Client: What surface does this nanobody cover on its target, the effector-associated domain EAD1-containing protein from Pseudomonadota?

The target is: MPPQDPWAALESALIEVYPFGPRDQEIWSRAGGDLSRLEFHSTGQAAWHSALRKLKQGGGGRSITFAALLKTALEDFSNHPILAAIQAP

The starting binder is: QVQLVESGGGLVQAGGSLRLACIASGRTDGVINNAWFRQAPGKEREFVAAIIFSTGSAYYGESVKGRFTISRDNAKNTVYLQMNRLKPEDTAVYFCAALKLYTGSSGRRGSILFWGQGTQVTVSS

Predicted complex (target, then binder):
């Protein structure tokens, strides 16, 4: 059984519900991020992986955090079982 | 619109195993993940496990991590919960849930969680 990682769980859930990446539904900006700080990627999966790596390093915009992104996603998808179960690190 | 039927529940002794199945039917286009929840008498419903269809990634509640495994048979619209090393505190009604995405009237995407009727799991000491 692989170890449970909240970053990996968040990434997988965000790819599901925002398949076009951090720009999708303006989720990154609404969570306090700045899209200009993110690298271009041709798929939503790659864009999310890159964005979350940058967020883990403290980047991606002035106010965005793991908790802010999770909260914003739950406002859109309040009944999502994985998003609701994730504990912020 | 989405119908879920659980099976595989029953009575088992502590230390034993059970495998639950959740079969989805109906308008399953847009279903993106399944979850298992459980509810024991007098307690709040508890998250057990979830699987994301697109990646196969799984997430588990702390009380079951390492003992339970969620998996999916893509060809059959069926999700399984393998429950090993069962304890009396695992006794509960187990519910399958499926999350379906839709686009709302404003163009904003949302989701609906559909529920099965549940299957009883009883673990005797």

Consultant: It covers a helical face bearing target residues S12, E16 and I82, and the neighboring loops around Q25 and N79. Numbering is sequential along each chain, with no antibody scheme. All the complexes are computer models, so every binding outcome is a prediction too.

Client: In the binder, N33 in CDR1 hydrogen-bonds to target E16 and H80 and rests against P81, while S54 in CDR2 has no lasting contact. Does N33S/S54A improve the fit?

Consultant: No, predicted binding worsens. S33 only grazes P81, and A54 brushes E16. Serine may be too short for asparagine's bonds, though this pair cannot separate the causes.

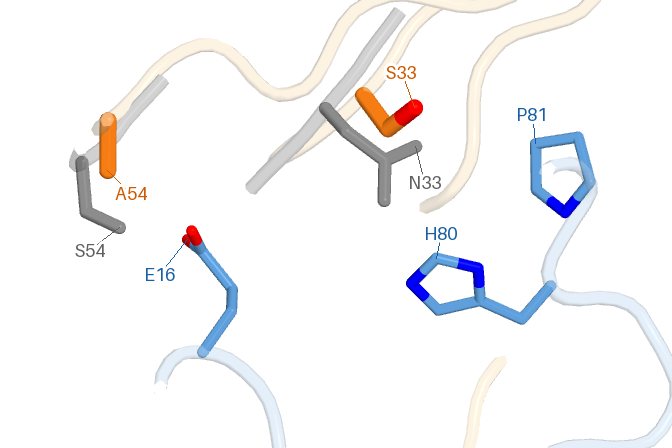
N33S/S54A near target E16, H80 and P81, with old side chains gray, new ones orange and target residues blue. In every panel, a dashed line is a polar contact in that particular model; only those that persist from model to model count as bonds in the text.

Client: Binder Y59 in CDR2 lies against target A9 and I82. Does the Y59T variant show enhanced affinity?

Consultant: Yes, predicted affinity is enhanced, making this the working design. T59 touches P3 and I82, and binder F47, Y60 and E62 gain backbone-to-backbone bonds with target M1, Q4 and P2, although N33 loses H80 and P81. Removing the ring may let the target's N-terminus settle against the framework.

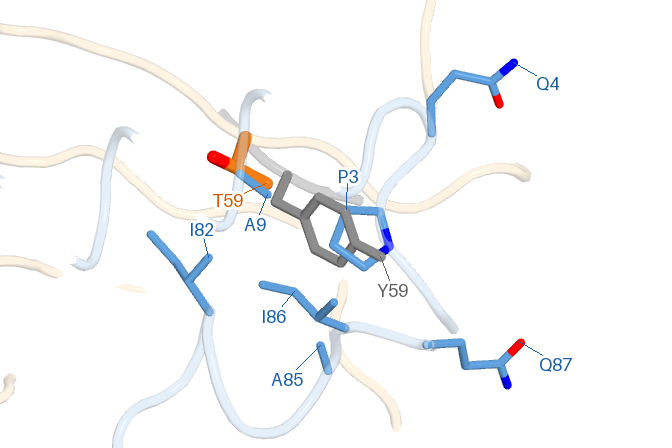
Y59T with target P3, A9 and I82.

Client: Binder I32 in CDR1 touches target E16, and I52 in CDR2 touches S12, E16 and I82. I32R/I52R: keep or toss?

Consultant: Toss; predicted binding is far worse. No reliable pose emerges. Arginine could pair with E16 in principle, but these long side chains may crowd the helix.

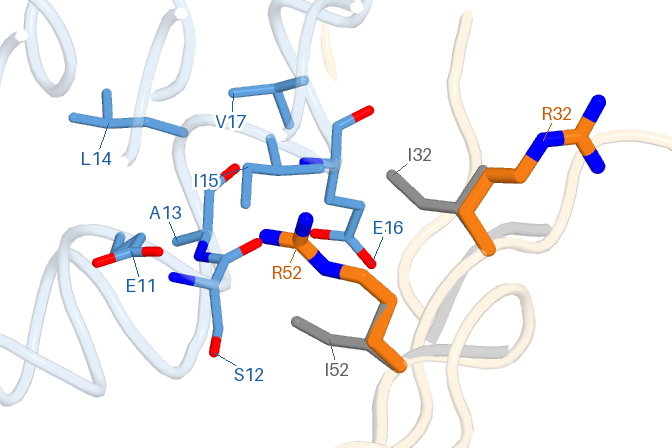
I32R/I52R laid onto the earlier design's pose, near target S12 and E16.

Client: Binder N33 now touches and hydrogen-bonds to target E16. Can you tell me whether N33S alone damages the interface?

Consultant: Yes, binding is predicted to suffer badly. S33 hardly reaches E16, and binder F47 loses P81, though R109 gains a bond to Q25. This isolates the mutation and suggests that asparagine's reach matters.

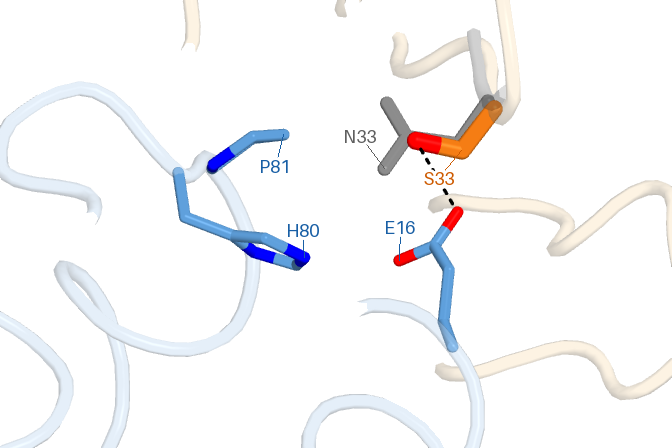
N33S beside target E16, H80 and P81.

Client: Binder G107 in CDR3 skims target Q25, and N33 still holds E16. Does N33S/G107S improve complementarity?

Consultant: No, modeled binding worsens greatly, and the docking is uncertain. N33S could account for that by itself, so we learn little about G107S.

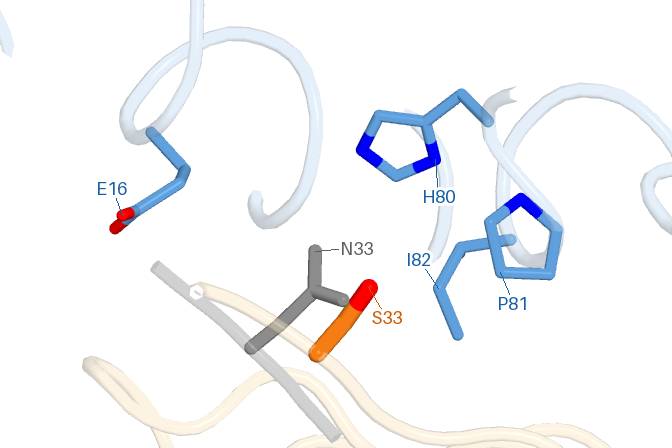
N33S amid target E16, H80, P81 and I82.

Client: In CDR3, binder L99 sits against target N79, H80 and P81, and L101 against F77. Does L99F/L101F enhance affinity over the working design?

Consultant: No, predicted affinity is sharply diminished. Without a trustworthy pose, I can only suggest that the two rings together are too bulky.

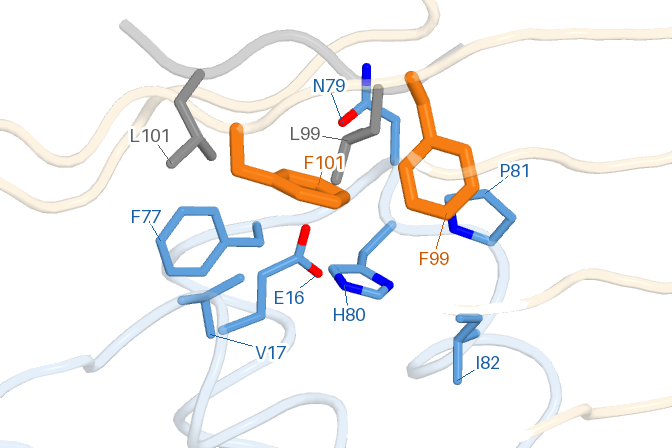
L99F/L101F near target F77, N79, H80 and P81.

Client: Binder T59 contacts target P3 and I82. Keep or toss T59D?

Consultant: Toss; computed binding falls steeply. D59 touches A9 instead. N33 regains H80, but the backbone bonds to M1 and P2 disappear. A charge probably suits this nonpolar patch poorly, whereas tyrosine and threonine can both lie against I82.

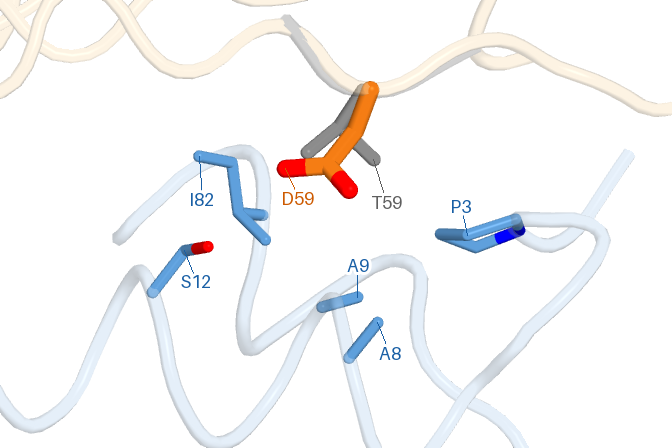
T59D with target P3, A9 and I82.

Client: Back to binder I32, on target E16, and I52, on S12, E16 and I82. Would I32K/I52Y damage the interface?

Consultant: Yes, predicted binding suffers heavily, with no dependable pose. As with the arginines, both side chains grow, so crowding is plausible, but either could be responsible.

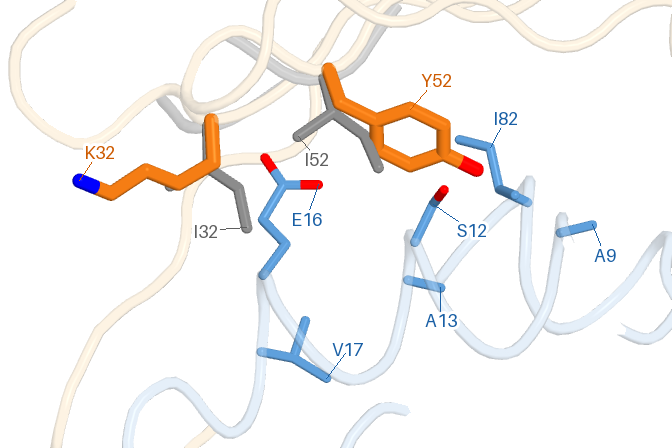
I32K/I52Y near target S12, E16 and I82.

Client: Binder G30 in CDR1 makes no stable contact, while I32 leans on target E16. Does G30N/I32T improve the fit?

Consultant: Yes, predicted binding improves, and both mutations join the working design. T32 keeps touching E16 and adds a hydrogen bond, while N30 has no steady partner. Binder F47 also gains I82, and L101 gains V17. A compact hydroxyl beside a carboxylate is the likely benefit, though neither mutation is isolated.

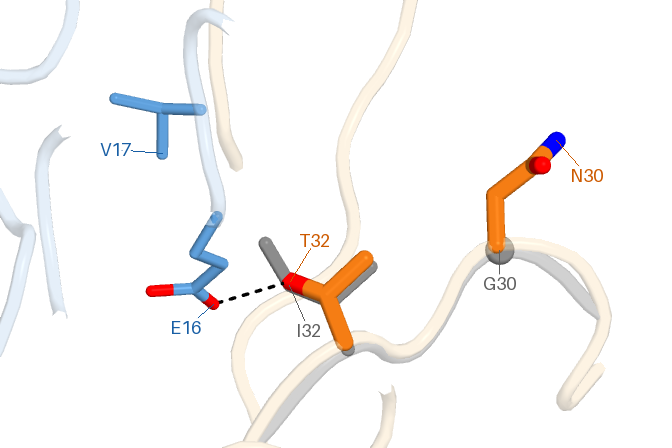
G30N/I32T with target E16 and V17.

Client: Binder N34 in CDR1 lacks a regular contact, and G110 in CDR3 grazes target D76 and F77. Does N34T/G110R enhance affinity?

Consultant: Yes, modeled affinity rises, and both are carried forward. R110 bonds to the backbone of E75 and lies along D76, while binder R108 settles against R30 and D76. Arginine plausibly suits this acidic edge, but T34, despite having no steady contact, could help indirectly.

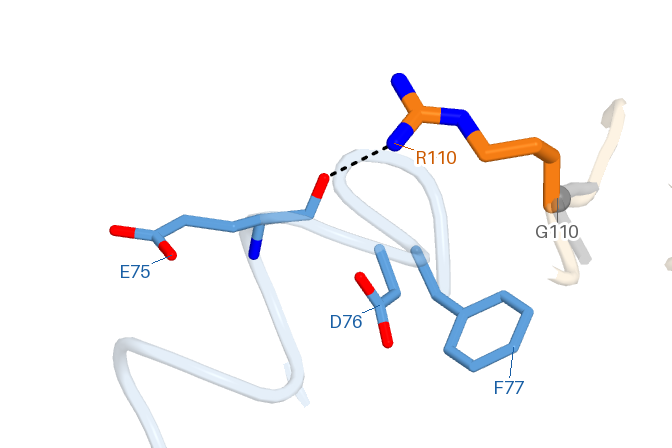
G110R beside target E75, D76 and F77.

Client: Binder S57 in CDR2 hydrogen-bonds to target S12, and L99 touches N79 and H80. S57G/L99F: keep or toss?

Consultant: Either; predicted binding is about the same, so the working design stays. F99 additionally reaches V17, F77 and P81, but G57 gives up S12, and binder R108 loses contacts. Gains and losses may cancel. A ring seems tolerable here, pointing to L101F or the combination in the earlier phenylalanine pair.

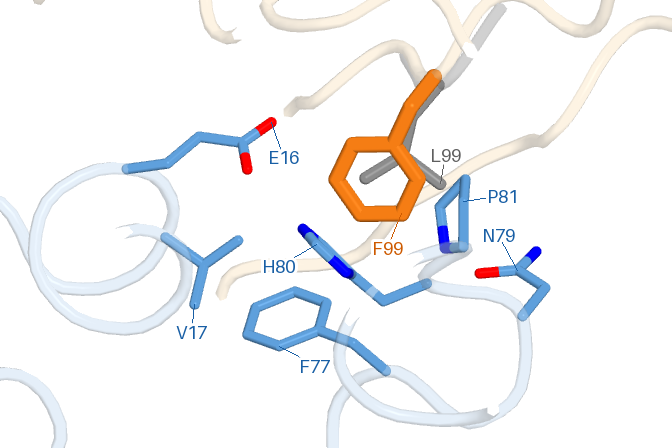
L99F amid target V17, F77, N79, H80 and P81.

Client: Binder I112 in CDR3 just brushes target N79. Can you tell me whether I112N harms the interface?

Consultant: No, predicted binding holds, and we retain isoleucine. N112 has no lasting contact, and binder L101 and R108 shift some of theirs. This side chain probably contributes little.

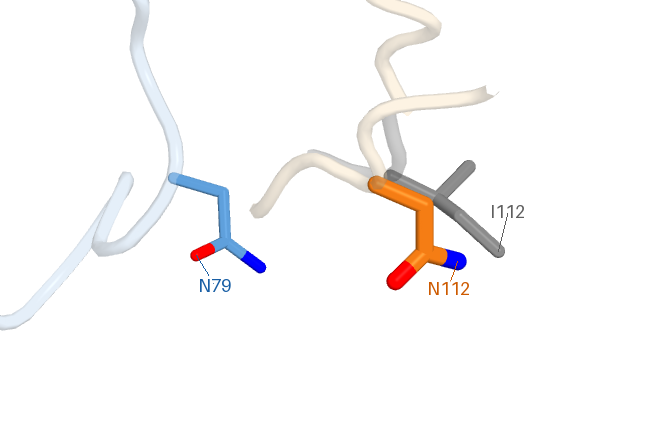
I112N near target N79.

Client: Binder L99 rests on target N79 and H80. Does L99Q improve complementarity?

Consultant: No, predicted binding is much worse. Q99 retains only H80, and the distant backbone bonds to M1 and P2 vanish, despite some new contacts elsewhere. Since leucine and phenylalanine can both serve, this spot seems to need a hydrophobic side chain.

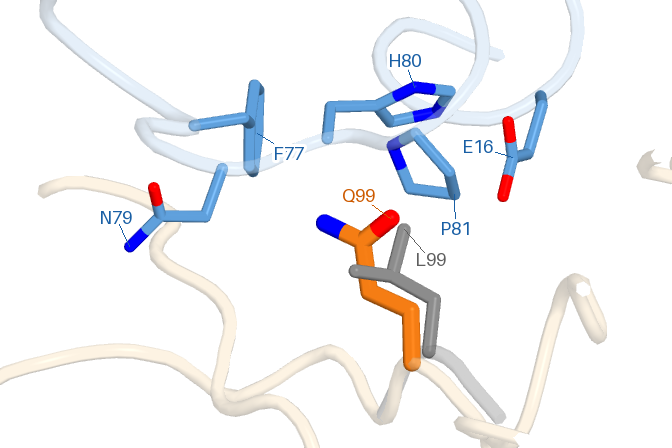
L99Q with target F77, N79, H80 and P81.

Client: Binder S57 has that hydrogen bond to target S12. Does S57D enhance affinity?

Consultant: No, computed affinity is comparable, so serine stays. D57 also bonds to S12, while binder K65 loses its bond to Q4. Together with the glycine variant, this suggests a forgiving position.

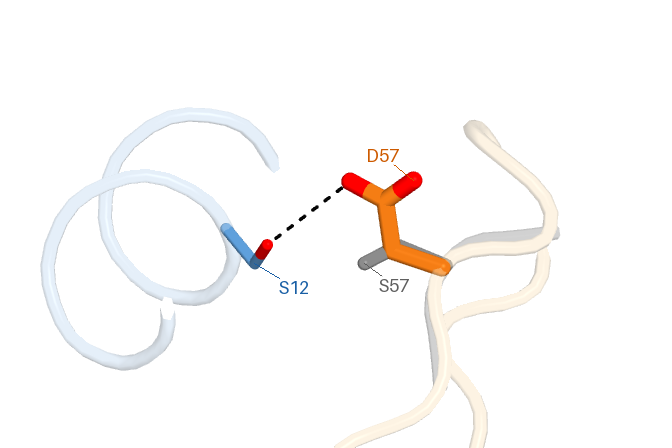
S57D beside target S12.

Client: Binder R108 in CDR3 bonds to the backbone of target Q25 and touches D76 and the like-charged R30. Keep or toss R108E?

Consultant: Toss; predicted binding drops sharply. E108 scarcely touches Q25 and forms no pair with R30, and contacts with M1 and P3 also go. Arginine's reach and its attraction to D76 probably outweigh repulsion from R30.

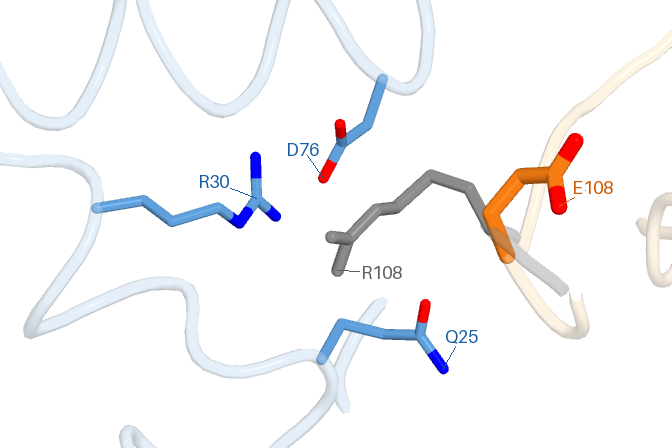
R108E near target Q25, R30 and D76.

Client: Binder S111 in CDR3 touches target F77 and bonds to N79 through both side chain and backbone. Would S111F damage the interface?

Consultant: Yes, binding is expected to suffer severely. F111 lies against V17 and F77, but the N79 bonds are gone, and binder L101 loses V17 and F77. The ring appears to displace its neighbor while sacrificing a polar anchor.

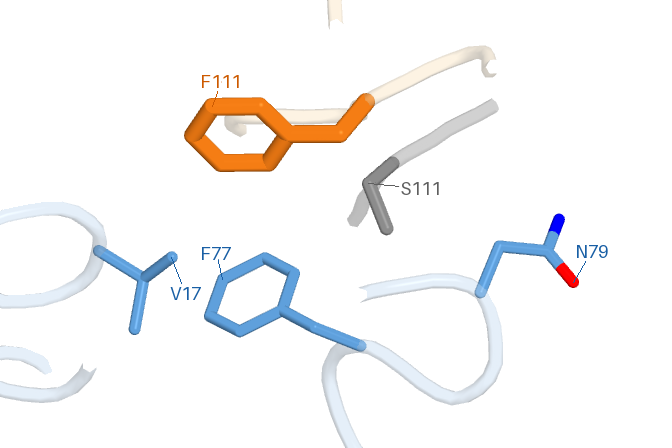
S111F with target V17, F77 and N79.

Client: Which design comes out best overall?

Consultant: The one carrying G30N/I32T/N34T/Y59T/G110R. It is predicted to bind far better than the start, with a confidently modeled interface.

Its sequence is: QVQLVESGGGLVQAGGSLRLACIASGRTDNVTNTAWFRQAPGKEREFVAAIIFSTGSATYGESVKGRFTISRDNAKNTVYLQMNRLKPEDTAVYFCAALKLYTGSSGRRRSILFWGQGTQVTVSS

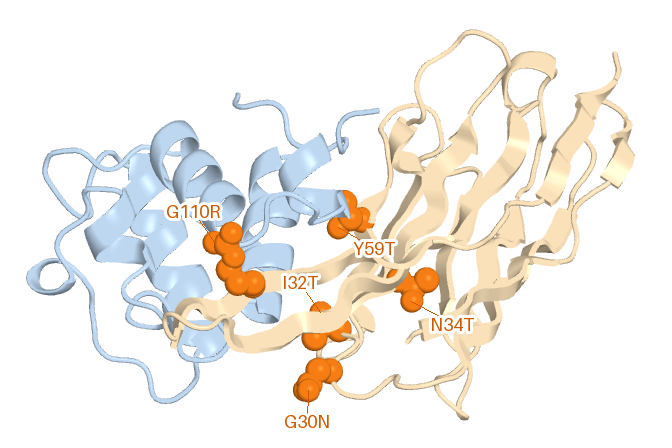
The whole final complex, with the target pale blue, the binder pale orange and side chains that differ from the start as orange spheres.

Client: So what does this target want from a binder?

Consultant: The predictions favor compact hydrogen-bonding side chains at target E16, supplied by binder N33 and probably T32, and a small polar S111 at target N79. They favor hydrophobic binder residues at 99 and 101 against the stretch from target F77 to H80, and a small, uncharged T59 by target P3 and I82. Binder F47 and I52 also cover target I82, though neither is varied alone.

Arginines suit the acidic edge in these models, with binder R108 and R110 by target D76, and the unvaried R109 paired with target D24. Binder positions 57 and 112 look tolerant.

The predictions argue against shortening binder N33, placing acids at 59 or 108, making 99 polar, putting a ring at 111, or enlarging 32 with 52 or 99 with 101.